A minibinder at the hydrophobic helix of a head-tail adaptor protein

The starting design was a helical minibinder of 66 residues, modelled with its first and third helices against a head-tail adaptor protein from Paracoccaceae.

Target sequence: MSSLFDGVAGLLSDVFGGPVIYRPKGGDERAIQSVFRKAPLEAIDSDGHPVLIVAPTWRVRRDLAPEVARGDRIVPGDGVIYEIQNTHVSGSPASDAFILCELFEVDP

Starting design: SLYKYMQGKLKAMIIQSKLAKEGEVSKKEVIKFFKKVYKEIKKYLSEEDIRELDDLIDFLIDYINQ

The predicted pose of the binder on its target:
């Protein structure tokens, strides 16, 4: 199935991303050119005061990592290991469409 | 062809957003360019392709403004 958007996620990964180590649960790790981002998110602490927290996400082409799932881990090279909390697949027919992974930090 | 023309516009938006983030071109002018491309090609697109174009533009604007 061909789409006007075939190859767009690949180009986004090349232009905006870098090598991210993907550690599937129970499998061998590999480096994948992909997009890791940490964005600040305003949250409320236990005392009711606003604080900024980090909202890490990982976008990976589904043709490079179709097996991504909750519990898998990634190492983006910032000295921290992340675990996939949730994945979101796009309804796009593009063969390389992103899978968006919501992450949380785990201990090394 | 029209298809190749539209693909070229999508790729141009991606490259321009990188240049805008790097300070090589104006962020404001690049966002205007996204709106121009959207208006120009949207009329040739299915609803599914329009959603994909919206998603792409949102991604690029978010990137530029980080």
């Amino acid at each position: 199935m061909s789409s006007l958007f075939d190859g767009v996620a690949g180009l986004l990964s090349d232009v905006f991303g870098g090598p991210v180590i993907y550690r599937p649960k129970g499998g061998d790790e590999r480096a994948i050119q992909s997009v890791f981002r940490k964005a600040p998110l305003e949250a409320i602490d236990s005392d009711g005061h606003p604080v900024l927290i980090v909202a890490p996400t990982w976008r990976v082409r589904r043709d490079l990592a179709p097996e991504v799932a909750r519990g898998d881990r990634i190492v983006p090279g910032d000295g921290v290991i992340y675990e996939i909390q949730n994945t979101h697949v796009s309804g796009s027919p593009a063969s390389d469409a992103f899978i968006l992974c919501e992450l949380f930090e785990v201990d090394p | 062809s029209l298809y190749k023309y539209m693909q070229g516009k999508l790729k141009a938006m991606i490259i321009q957003s990188k240049l805008a983030k790097e300070g090589e071109v104006s962020k404001k002018e690049v966002i205007k360019f996204f709106k121009k491309v959207y208006k120009e090609i949207k009329k040739y697109l299915s609803e599914e392709d329009i959603r994909e174009l919206d998603d792409l533009i949102d991604f690029l604007i978010d990137y530029i403004n980080q």

All structures and changes in binding described here were predicted by computation, and none was measured.

Along the binder's first helix, Tyr3, Met6, Gln7 and Leu10 gathered around target Leu4, with Leu10 also reaching target Phe5. Binder Lys11, Ile14 and Lys18 followed a target helix bearing Leu11, Leu12, Val15 and Phe16. From the binder's third helix, Asp49 and Glu52 flanked target Phe5, while Leu56, Phe59, Leu60 and Tyr63 covered target Val8, Leu12 and Phe16. The binder's C-terminal end lay beside target Arg37 and Arg59. This design served as the current lead until a variant surpassed it.

The first variant combined L10E and F59Y, and predicted binding was greatly reduced. No reliable pose emerged. Binder Leu10 had rested on target Leu4 and Phe5, and binder Phe59 on target Leu12, Phe16 and Arg59. Placing a carboxylate among nonpolar groups is a plausible cause, although the added hydroxyl cannot be excluded.

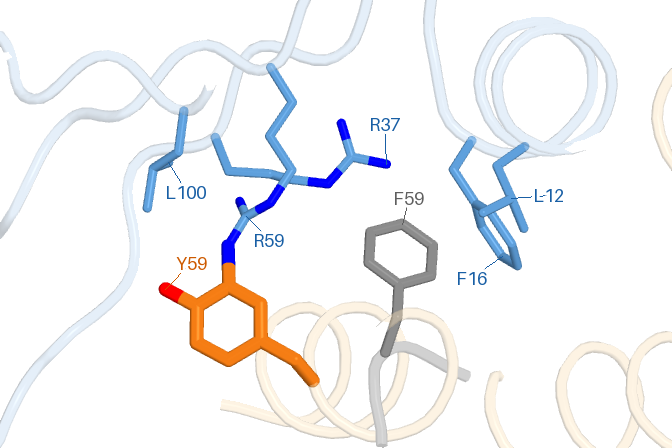
F59Y near target Leu12, Phe16, Arg37 and Arg59, with the old side chain gray, the new one orange and target residues blue. In every panel, a dashed line is a polar contact in that particular model; some don't hold up in repeat predictions, and the text doesn't count them.

I15V with Q66I left predicted binding unchanged. Binder Ile15 had only grazed target Val15, and valine made no lasting contact. At the binder's terminus, isoleucine replaced a hydrogen bond to target Arg37 with packing, suggesting that this bond was dispensable.

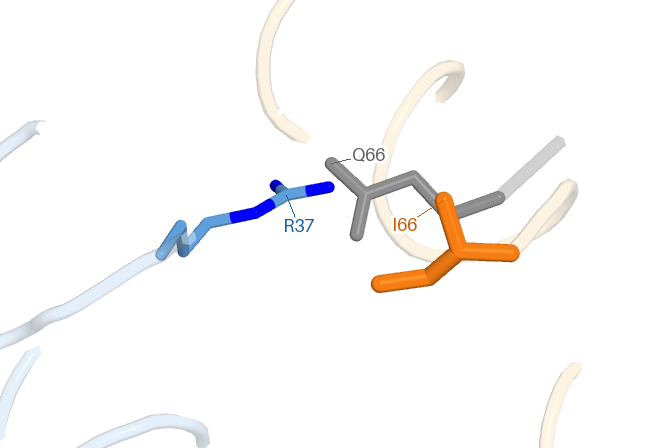
Q66I beside target Arg37.

L10A with L45P was predicted to be very harmful, and the binder could not be placed with confidence. Alanine removed most of the side chain that had covered target Leu4 and Phe5. Proline may also have distorted the binder's loop, where Leu45 had lightly touched target Leu4.

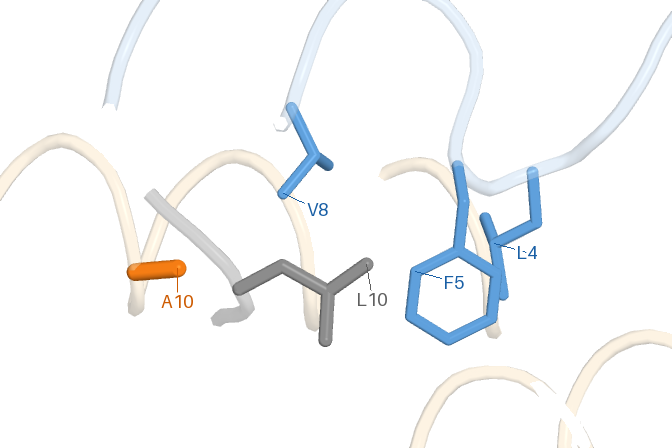
L10A, laid onto the earlier design's pose, with target Leu4, Phe5 and Val8.

E48K was predicted to be harmless. Glu48, in the binder's third helix, had skirted the target loop of Gly91, Ser92 and Pro93. Lysine lay against Gly91 and hydrogen-bonded to its backbone without evident benefit, perhaps because water serves an exposed backbone equally well.

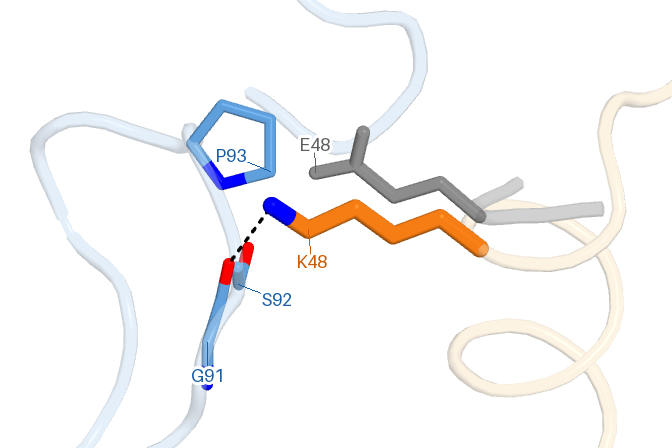
E48K beside target Gly91, Ser92 and Pro93.

With Q7I and Q66E, the modelled interface held level. Binder Ile7 kept the contact with target Leu4, and Glu66 turned the hydrogen bond to target Arg37 into a salt bridge. Losses elsewhere may have offset any gain: binder Tyr3 gave up its bond to the backbone of target Ser3, and binder Leu10 and Lys11 parted from target Leu4 and Leu11, respectively.

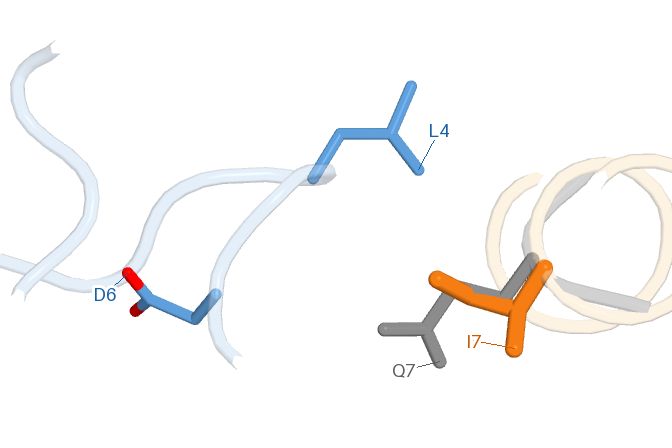
Q7I near target Leu4 and Asp6.

E48Q was predicted to improve binding, and this variant became the current lead. Like glutamate, glutamine only brushed target Gly91, Ser92 and Pro93, so the contacts do not explain the gain. A neutral side chain may suit this edge, since lysine had also removed the negative charge without helping.

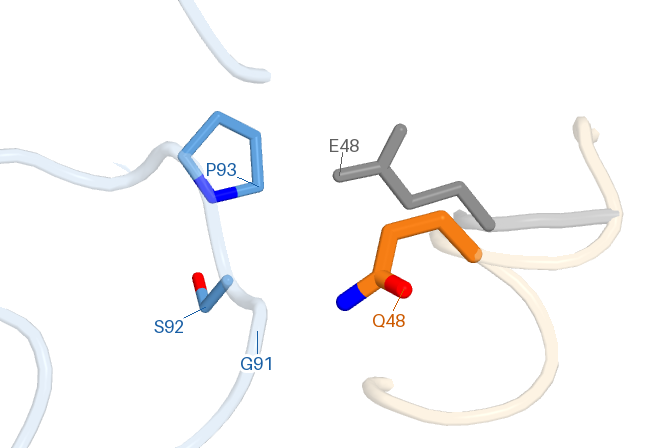
E48Q beside target Gly91, Ser92 and Pro93.

Y3H and E47K together improved predicted binding, and both were carried forward. In the current lead, binder Tyr3 had touched target Met1 and Leu4 and hydrogen-bonded to the backbone of target Ser3 and Leu4. Histidine kept only the packing on Leu4, and binder position 47 had no stable contact before or after. The contacts offer no clear reason for the gain, and neither edit can take sole credit.

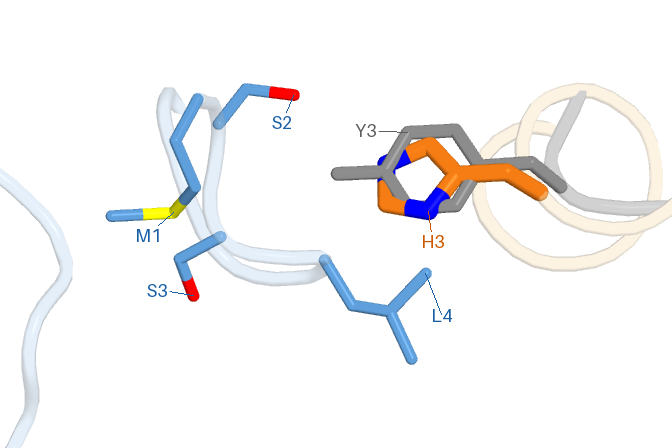
Y3H beside target Met1, Ser2, Ser3 and Leu4.

On L45E, the modelled interface deteriorated. Glutamate in the binder's loop pressed against target Leu4, which leucine had scarcely reached. Binder Gln7 also gained a bond to the backbone of target Ser3, and binder Leu10 a contact with target Val8. The cost of holding a carboxylate against a hydrophobic side chain may have outweighed these additions.

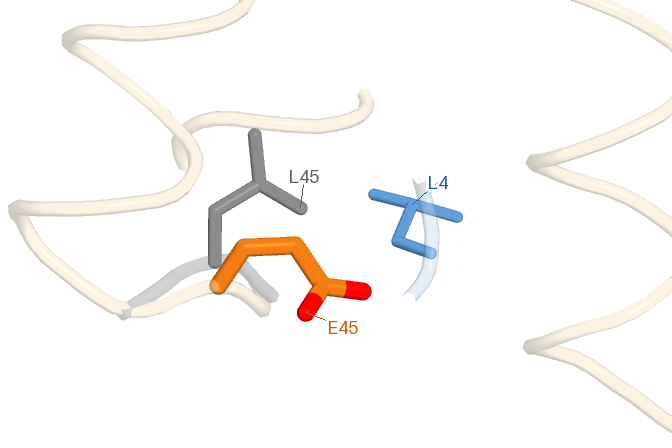
L45E beside target Leu4.

L10M with K18F was predicted to impair binding. Methionine still met target Leu4 and Phe5, and phenylalanine took over the contact with target Val15. Binder Met6 gained packing on target Leu4, while binder Glu52 lost its hydrogen bond to target Ser92. That loss, methionine's flexibility or the bulk of the new ring could each have contributed.

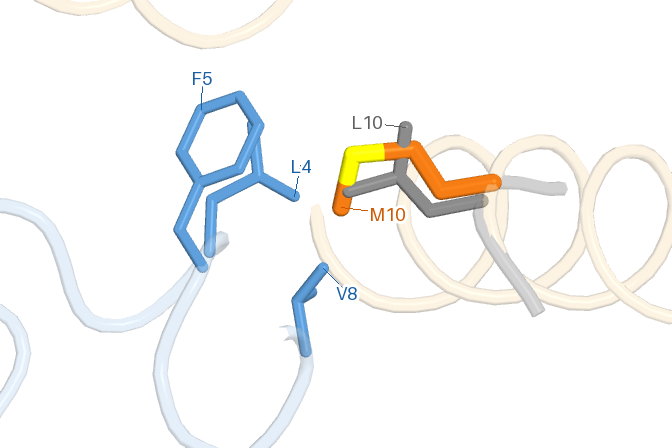
L10M among target Leu4, Phe5 and Val8.

Predicted binding was unchanged by L45R. Arginine leaned on target Leu4 as glutamate had, but without the penalty. Its longer chain may offer methylene groups to the leucine while keeping the charge in water.

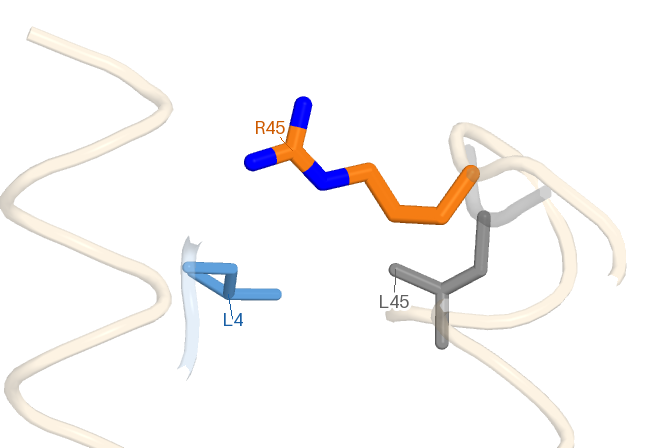
L45R beside target Leu4.

The reversion H3Y, paired with L10I, reduced predicted binding. Tyrosine recovered its hydrogen bonds to the backbone of target Ser3 and Leu4, and isoleucine stayed on target Leu4 and Phe5. The β-branched isoleucine may have fitted less well, or the reversion may have undone the earlier gain.

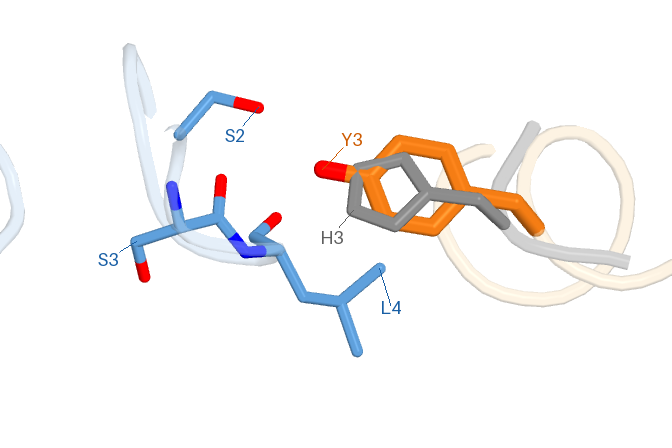
H3Y beside target Ser2, Ser3 and Leu4.

M6F and F59D were together predicted to be harmless. Binder Phe6 made fuller contact with target Leu4 than methionine had. Binder Asp59 traded packing on target Leu12, Phe16, Val35 and Arg59 for a salt bridge to that arginine, and binder Ile14 lost touch with target Phe16. The new interactions may have compensated for the lost nonpolar surface.

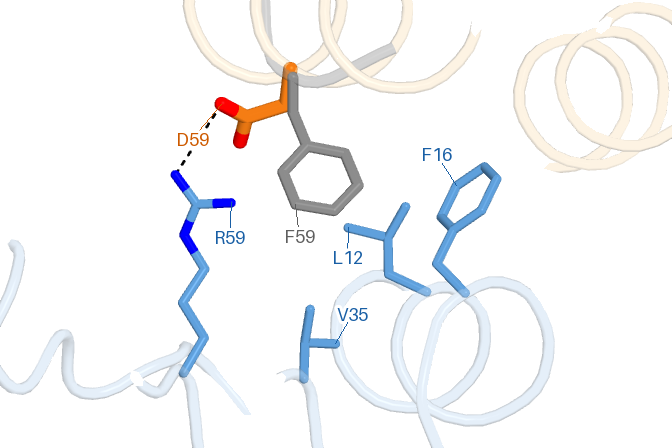
F59D among target Leu12, Phe16, Val35 and Arg59.

N65Q with Q66N made no appreciable difference to predicted binding. Binder position 65 remained without a steady partner, and Asn66 only skimmed target Arg37 and Pro40. A salt bridge appeared between binder Asp62 and target Arg37 but brought no net advantage.

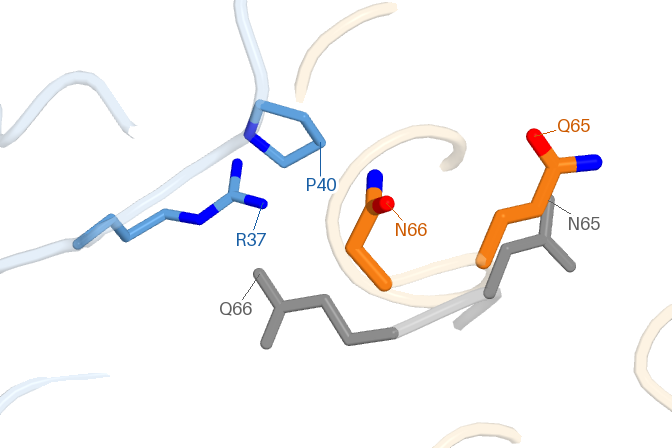
Q66N and N65Q near target Arg37 and Pro40.

With Y63E, the modelled interface improved greatly, and the variant became the current lead. Tyrosine, in the binder's third helix, had rested on target Phe16. Glutamate preserved that contact and added a salt bridge to target Arg37. Binder Lys18 and Lys21 also settled on Phe16 as Ile14 left it, and binder Met6 closed on target Leu4. Glutamate probably suits this boundary because its methylenes can lie against the ring while its carboxylate meets the arginine.

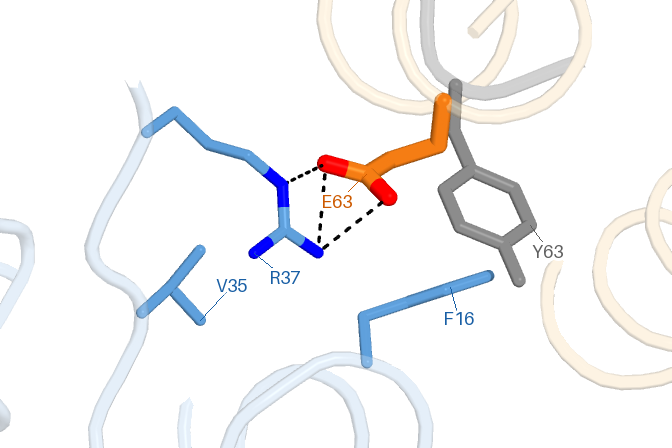
Y63E among target Phe16, Val35 and Arg37.

H3M left predicted binding where it was. Methionine lay against target Leu4 just as histidine had, suggesting that this contact did not require an imidazole ring.

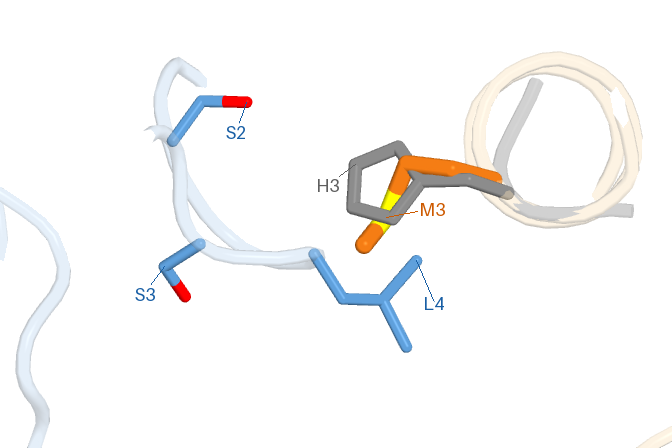
H3M beside target Ser2, Ser3 and Leu4.

Q7M was predicted to be neither helpful nor harmful. Binder Gln7 had made only glancing contact with target Ser3 and Leu4. Methionine packed against Leu4, and binder Lys18 gained a hydrogen bond to the backbone of target Val15. Target Leu4 may already have been adequately covered.

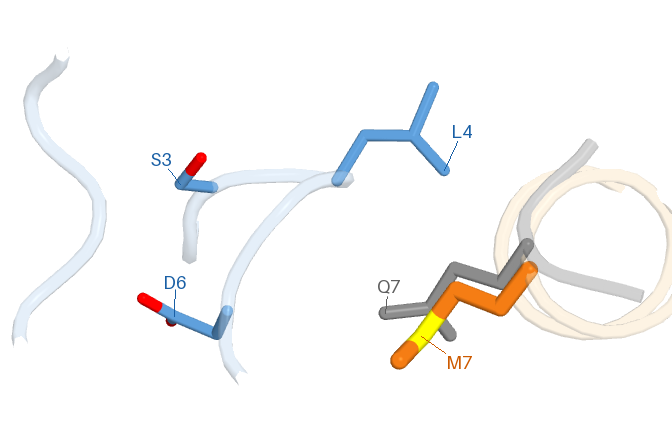
Q7M near target Ser3, Leu4 and Asp6.

After E63L and Q66E, predicted binding was unchanged. Binder Leu63 lay on target Phe16 and Arg37, while the salt bridge passed to binder Glu66. Target Phe16 lost binder Phe59 and Leu60 but gained binder Ser17, and binder Lys21 no longer held its positive charge near target Arg37. The relocated carboxylate may have made up for the one removed, although the repacking complicates that reading.

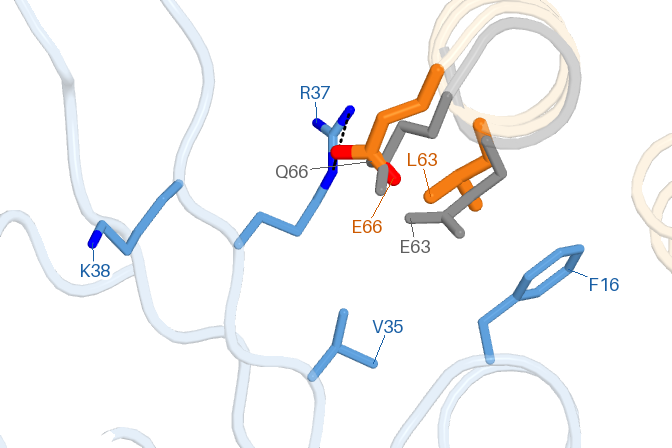
E63L and Q66E near target Phe16, Val35, Arg37 and Lys38.

S17A was predicted to be harmless. Serine and alanine in the binder's first helix both barely reached target Phe16, so the hydroxyl appeared to contribute little.

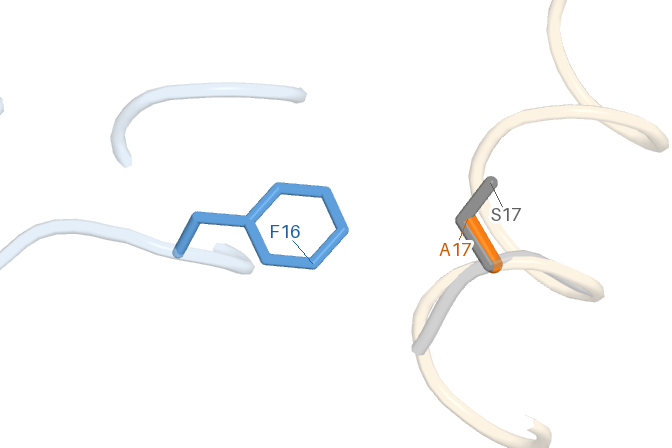
S17A beside target Phe16.

The best design overall was the variant that introduced Y63E, which also carried Y3H, E47K and E48Q. Its interface was modelled with confidence, and its predicted binding was greatly improved over the start.

Final design: SLHKYMQGKLKAMIIQSKLAKEGEVSKKEVIKFFKKVYKEIKKYLSKQDIRELDDLIDFLIDEINQ

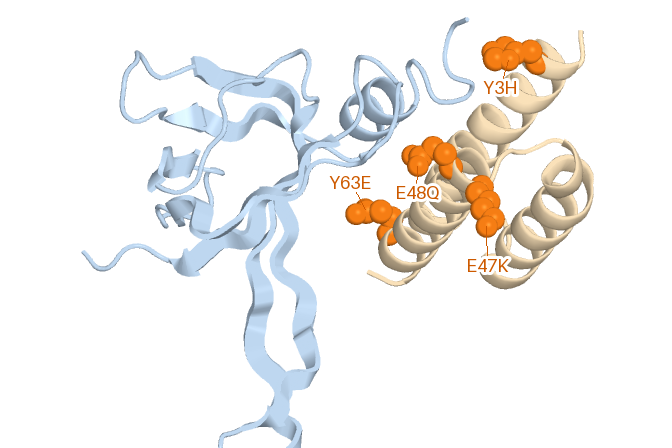
The final complex, with the target pale blue, the binder pale orange and side chains that differ from the start as orange spheres.

The predictions favor a binder that covers the target's hydrophobic stretch from Leu4 to Phe16. Binder Leu10, Ile14, Leu56, Phe59 and Leu60 supplied the nonpolar core, with Asp49 and Glu52 flanking target Phe5, though of these only positions 10 and 59 were varied. Leucine is the safest choice at position 10: every variant that replaced it fared worse, albeit always with a second edit. Position 59 accepted an aspartate paired with target Arg59 when M6F accompanied it.

At the rim, the predictions most clearly favor glutamate at binder position 63, touching target Phe16 and pairing with target Arg37. Salt bridges to that arginine from positions 62 or 66 came with no net gain. Neutral glutamine is preferred at binder position 48, and histidine or methionine serves at position 3 in the company of Lys47. Glutamate at binder position 45 is best avoided, and proline there remains suspect. Extra packing on target Leu4 or extra hydrogen bonds to the target's backbone should not in themselves be expected to improve binding.